The starting design is a 125-residue nanobody, and the prediction cannot place it on its target with any confidence. That target is a bacterial addiction module toxin of the HicA family.

Target sequence: MKAVCGKAFTRVLERHGWKLLRMKGSHDVYAKEGSVVRLSVPVHGNKPMRKGLLSFFLKMAGFSQKDLG

Starting nanobody: QVQLVESGGGSVQAGGSLRLSCVASGDVDGIEASGWFRQAPGKEREGVAALGWDDGRTYYADSVKGRFTVSLDNAKNTVYLQMNSLKPEDTALYYCAATTVSVLYGPLRLEYLYWGQGTQVTVSA

Predicted structure:
């Protein structure tokens, strides 16, 4: 599993049509038109997200490892 | 990471009440929804009740509507399940769950990332 920080993941989301809906503490909440799912992404500088959380976000967004670039 | 700890399970007679608690700790700002799930022996796990943390909307399985109430104490990061008018068919291991995603339709069918160990509820006829 590639190490990805929250900010990098939000850029991936934006490339795939997800938009920032709101900010909540250190989390950026993303939504996409046509999707009923909202993703609450932790943004802590360059600190990588835990593998389990990244895997969950990939599943919920319908991404594979290739989408991380 | 979010850790979830359930409490309040036990044995009661039919018609009785119990209140389950689920304390969330860790990165609680990331929680979008919480849910209560149950699994009886030989059955698949099923969603019972769910709550959105931002909007406070609640969702219930048809089998518990009118009897169970889910609520959130934001100050304590604690989700409760008040179970009234309990029936023997409510006997199950009850799990608290939380997720970093939310849905427009209600979260009973949503996949949850974080899970507690479960607390047993036993209802005698």
């Amino acid at each position: 599993m590639k190490a990805v920080c929250g900010k990098a993941f939000t850029r991936v989301l934006e490339r795939h049509g997800w938009k920032l809906l709101r900010m909540k503490g250190s989390h950026d909440v993303y939504a996409k038109e046509g999707s009923v799912v909202r993703l609450s992404v932790p943004v802590h500088g360059n600190k990588p997200m835990r593998k389990g959380l990244l895997s969950f976000f990939l599943k919920m967004a319908g991404f594979s490892q290739k989408d991380l670039g | 990471q979010v850790q979830l700890v359930e409490s309040g399970g036990g044995s009661v007679q039919a018609g009785g009440s119990l209140r389950l608690s689920c304390v969330a700790s860790g990165d609680v700002d990331g929680i979008e929804a919480s849910g209560w799930f149950r699994q009886a022996p030989g059955k698949e796990r099923e969603g019972v009740a769910a709550l959105g943390w931002d909007d406070g909307r609640t969702y219930y399985a048809d089998s518990v509507k009118g009897r169970f109430t889910v609520s959130l104490d934001n100050a304590k990061n604690t989700v409760y399940l008040q179970m009234n008018s309990l029936k023997p068919e409510d006997t199950a291991l009850y799990y608290c769950a939380a997720t970093t995603v939310s849905v427009l339709y209600g979260p009973l069918r949503l996949e949850y990332l974080y899970w507690g160990q479960g607390t047993q509820v036993t209802v005698s006829a």

Residues are numbered sequentially along each chain, not by an antibody scheme. All structures and binding outcomes here come from a structure prediction model, not from experiments. Each step makes one or two swaps in the reference, the best design so far, and is judged against it.

## Step 1: D54G + L113K

With D54G in CDR2 and L113K in CDR3, the nanobody is less likely to bind, by the model. The pair removes a negative charge and turns a hydrophobic side chain into a positive one. Neither design has a reliable pose, so contacts cannot explain the decline. Both swaps are dropped.

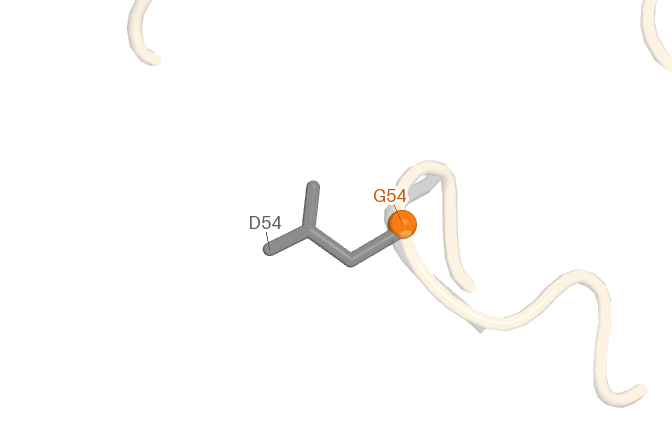
D54G, with the old binder laid onto the new pose, in gray (old) and orange (new); target residues, blue in close-ups, are too distant to appear. Dashes in these pictures mark polar contacts in a single prediction; the discussion ignores those that don't recur across predictions.

## Step 2: Y112D

Y112D, in CDR3, is computed to be unfavorable. An aromatic ring gives way to a short acid, but the binder's placement remains too uncertain to interpret. The start stays the reference.

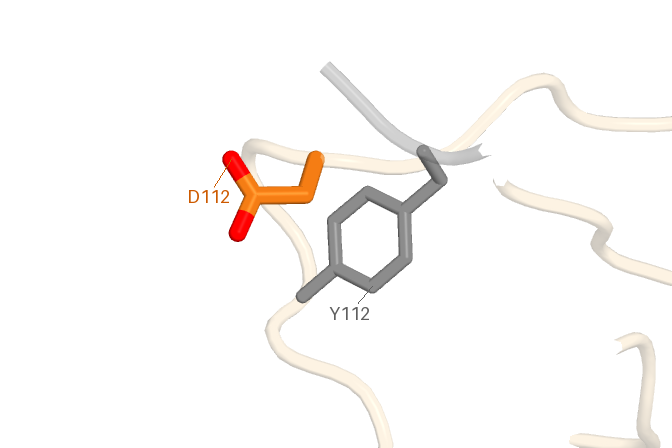
Y112D, with no target residue near enough to draw.

## Step 3: Y105V

The CDR3 swap Y105V leaves the modelled likelihood of binding about the same. The smaller, branched side chain does not settle the pose and is not kept.

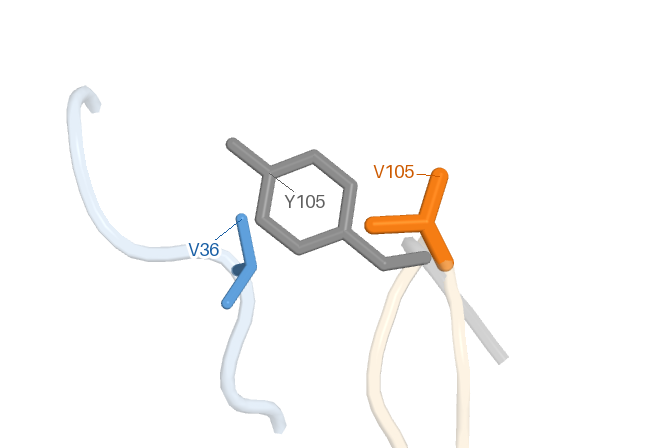
Y105V, shown with target Val36.

## Step 4: D54G + E111D

Pairing D54G with E111D in CDR3 is computed to be unfavorable, and the pair is discarded. There is still no dependable interface to inspect. D54G appears in two losing pairs but never alone, so its share of the blame is unknown.

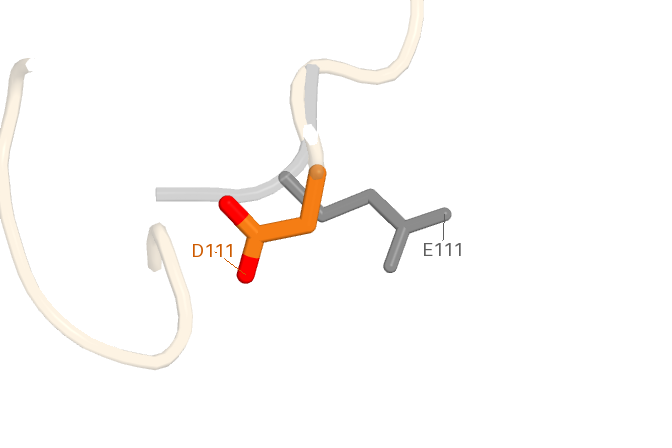
E111D, with the old binder laid onto the new pose and no target residue in range.

## Step 5: T100F

T100F, in CDR3, makes the nanobody more likely to bind, by the model. A confident pose now emerges. Binder Phe100 rests against target His27, on a strand, and Leu53 and Phe57, on a helix, while its backbone hydrogen-bonds to that of target Ser40. The large ring plausibly fills a mostly hydrophobic patch that threonine is too small and polar to cover. This design becomes the reference.

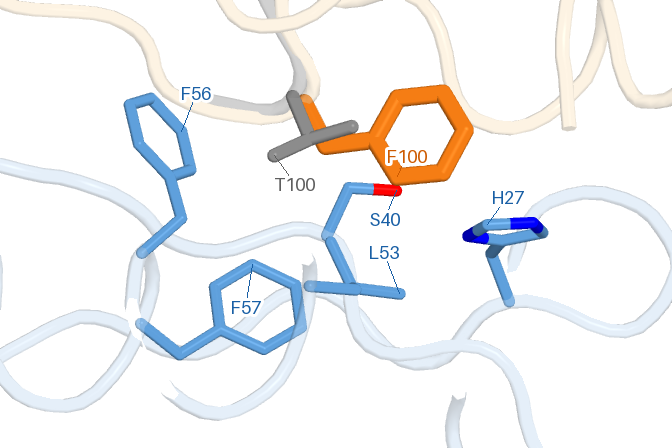
T100F among target His27, Ser40, Leu53, Phe56 and Phe57.

## Step 6: D54E

Lengthening the CDR2 acid with D54E is computed to be favorable. Both aspartate and glutamate lie against target Arg22, a strand residue, and form a salt bridge with it. The extra methylene may let the charges meet with less strain. Glu54 is carried forward.

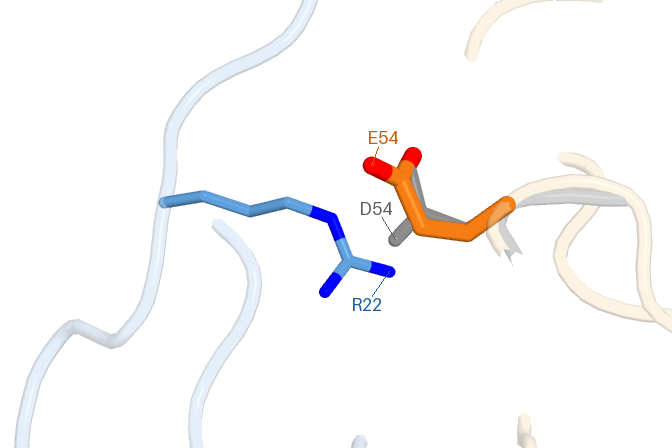
D54E beside target Arg22.

## Step 7: Y114F

Y114F, in CDR3, is computed to be roughly neutral. Binder Tyr114 only grazes target Leu53, and phenylalanine makes no lasting contact. Binder Leu113 also loses its contact with Leu53, at no evident cost. The reference is unchanged.

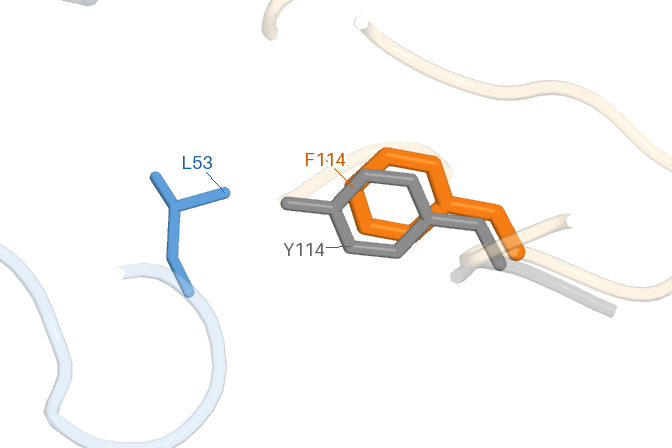
Y114F, shown with target Leu53.

## Step 8: A33I

With A33I in CDR1, binding is more likely, by the model. Neither residue touches the target consistently, and binder Glu111 stops resting against target Lys59, so the contacts do not explain the gain. The bulkier side chain might brace the nanobody's own loops. Ile33 is kept.

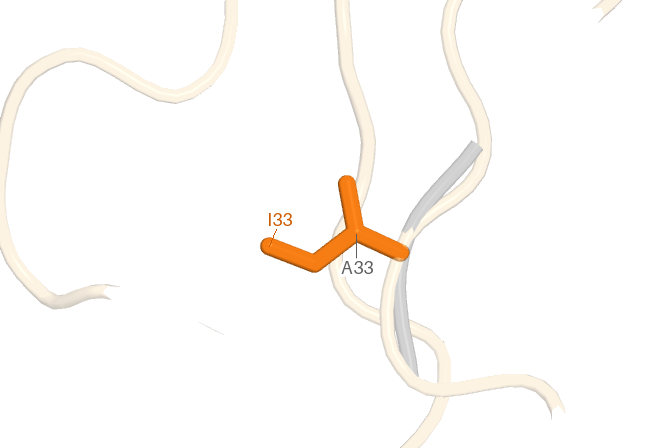
A33I, with no target residue close enough to show.

## Step 9: D27T + F100A

Combining D27T in CDR1 with F100A is computed to be strongly unfavorable. Binder Asp27 touches and hydrogen-bonds to target His27, whereas threonine does neither. Binder Ala100 keeps the backbone bond to target Ser40 and contact with Phe57, but cannot reach His27 or Leu53.

Elsewhere, binder Ile31 gains a bond to target Lys24, and binder Glu32 gains bonds to Lys24 and Ser40. Meanwhile binder Gly30 loses its hydrogen bond to Ser40, and Glu54 its salt bridge to target Arg22. The new polar contacts apparently cannot repay the losses, though the damage cannot be divided between the swaps. Both are rejected.

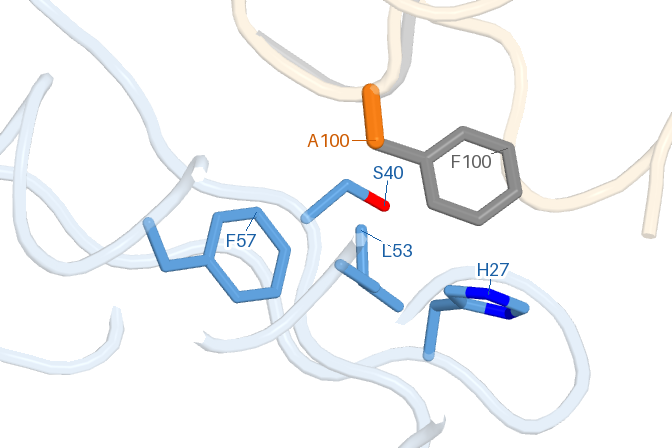
F100A with target His27, Ser40, Leu53 and Phe57.

## Step 10: G52N

The model rates the CDR2 swap G52N as making binding more likely. Neither residue holds a target contact, so any explanation is indirect. Replacing flexible glycine may steady the loop that carries Glu54. Asn52 joins the reference.

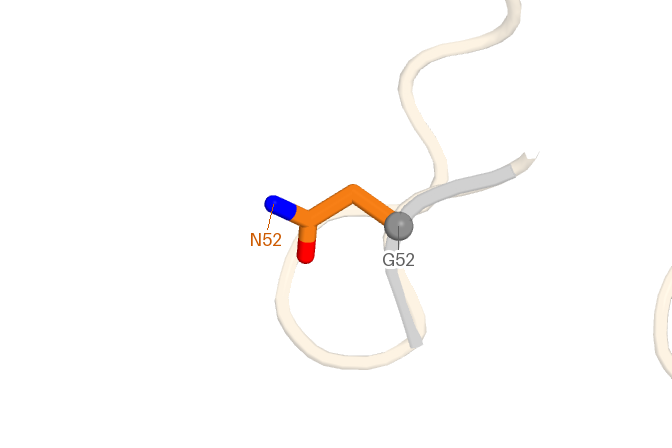
G52N, with no target residue within drawing distance.

## Step 11: F100R

F100R makes the nanobody far less likely to bind, by the model. Where phenylalanine nestles against target His27, Leu53 and Phe57, arginine leaves the binder without a trustworthy placement. Size alone seems insufficient, probably because burying a charge in this patch is costly. Phe100 stays.

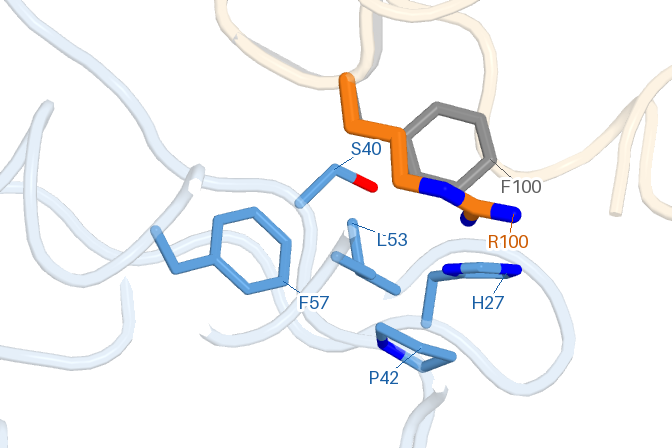
F100R with target His27, Ser40, Pro42, Leu53 and Phe57.

## Step 12: G106N + Y114W

Together, the CDR3 swaps G106N and Y114W are computed to be favorable. Position 106 has no stable target contact before or after, and Trp114 gives up tyrosine's faint touch on target Leu53. Binder Asp29 also loses contact with target Lys24. These changes do not account for the gain, and neither swap can be credited alone. Both are carried forward.

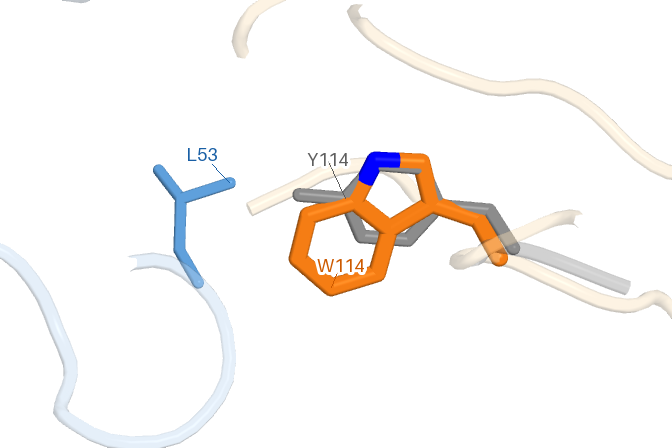
Y114W, shown with target Leu53.

## Step 13: F100L + Y105N

The pair F100L + Y105N is computed to be unfavorable. Binder Leu100 retains phenylalanine's partners and backbone bond, while Asn105 only brushes target Val36, a loop residue that tyrosine leans on. Binder Val103 picks up Val36, but binder Asp27 and Val101 no longer sit against target His27 and Phe57, respectively. Leucine may fill the patch less well than a flat ring, although the second swap clouds that inference. Neither is kept.

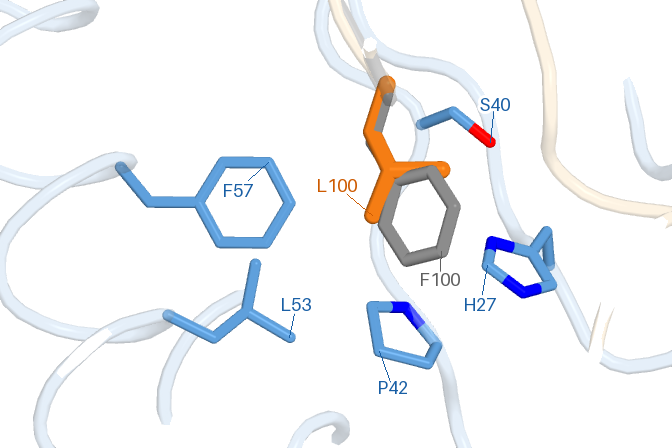
F100L amid target His27, Ser40, Pro42, Leu53 and Phe57.

## Step 14: Y105G + Y112M

With Y105G and Y112M in CDR3, the design is more likely to bind, by the model. Gly105 gives up tyrosine's contact with target Val36, and position 112 has no steady partner either way. However, binder Leu104 now lies against target Arg38, and binder Glu111 against target Met60. Removing the rings may let their neighbors settle closer. The swaps enter the reference as a pair, their separate effects unknown.

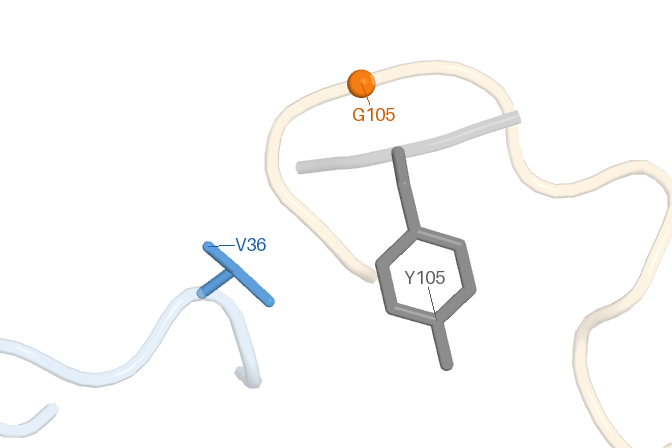
Y105G, shown with target Val36.

## Step 15: W53F

W53F, in CDR2, is computed to be unfavorable. Tryptophan's glancing contact with target Lys24 disappears, while binder Glu54 gains a salt bridge to target Arg38. The contacts offer no clear cause, and an added salt bridge evidently does not guarantee improvement. Trp53 remains.

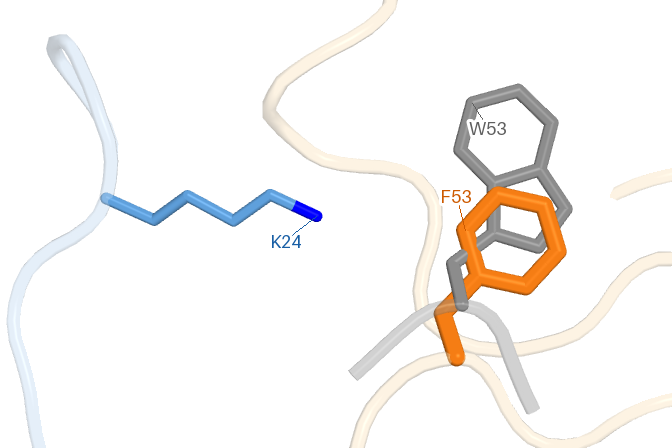
W53F, shown with target Lys24.

## Step 16: G30R

After G30R in CDR1, binding is far less likely, by the model. The backbone of binder Gly30 hydrogen-bonds to target Ser40, and with arginine the complex is no longer confidently placed. This close approach may leave no room for a long side chain, or may need a backbone shape that favors glycine. The swap is rejected.

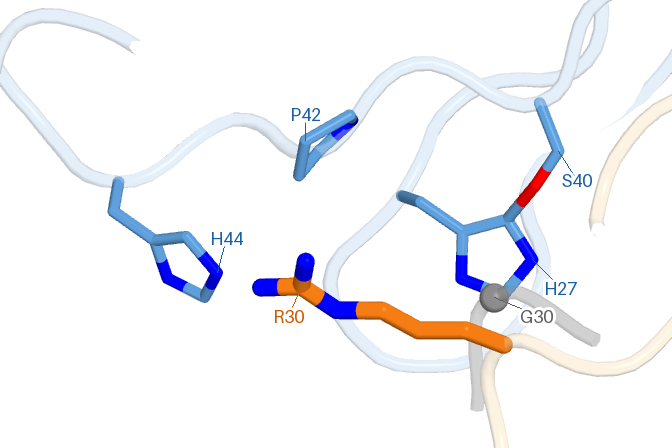
G30R with target His27, Ser40, Pro42 and His44.

## Step 17: T99L

The CDR3 swap T99L is computed to be strongly unfavorable. Leucine presses against target Phe56, which threonine only skims, and binder Asp29 gains contact with target Gly25. Yet binder Glu111 loses its contacts with Phe56 and Met60 on the target helix. Leucine may win its own contact by displacing a more useful part of CDR3. Thr99 is retained.

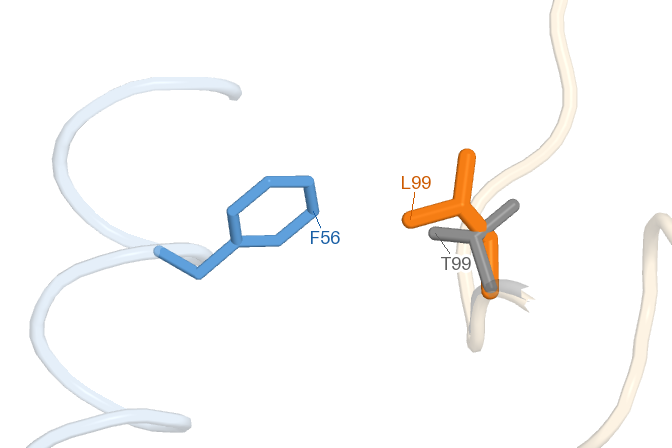
T99L beside target Phe56.

## The final design

The best design is the reference from step 14, carrying A33I + G52N + D54E + T100F + Y105G + G106N + Y112M + Y114W. By the model, it is far more likely to bind than the start, and its interface is confidently predicted.

Final sequence: QVQLVESGGGSVQAGGSLRLSCVASGDVDGIEISGWFRQAPGKEREGVAALNWEDGRTYYADSVKGRFTVSLDNAKNTVYLQMNSLKPEDTALYYCAATFVSVLGNPLRLEMLWWGQGTQVTVSA

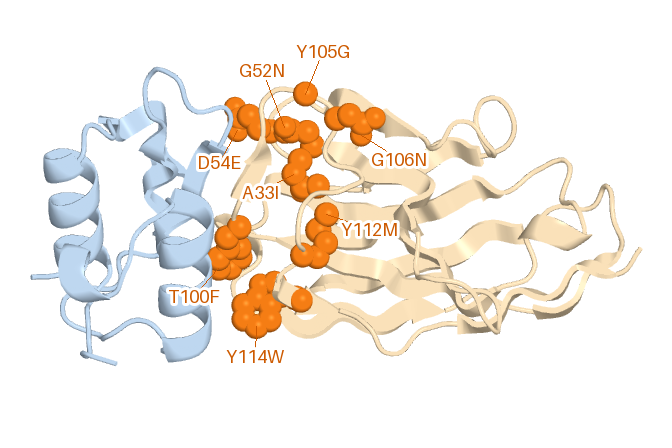
The final complex, with the target pale blue, the binder pale orange and side chains that differ from the start as orange spheres.

## What this target wants

The predictions favor a CDR3 that covers the target's hydrophobic helix face while pairing with the backbone of a nearby strand. Binder position 100 suits a large nonpolar side chain, with phenylalanine the best tried, spanning target His27, Leu53 and Phe57. Hydrophobic binder residues extend the patch: Val101 meets target Leu39, Phe56, Phe57 and Met60, and Leu113 meets target Leu53 and Phe56. The backbones of binder Phe100, Ser102 and Leu104 bond to those of target Ser40, Arg38 and Val36, respectively.

Around this core, the modelled interface uses acidic side chains. Binder Glu32 and Glu54 pair with target Arg22, with glutamate preferred over aspartate at 54. Binder Glu111 pairs with target Lys59, and binder Asp27 hydrogen-bonds to target His27.

Within the binder, the predictions favor keeping glycine at 30, tryptophan at 53 and threonine at 99, and strongly disfavor arginine at 30 or 100 and leucine at 99. Several gains come from residues with no lasting target contact, so positions that may shape the loops deserve attention too, provided the core contacts survive.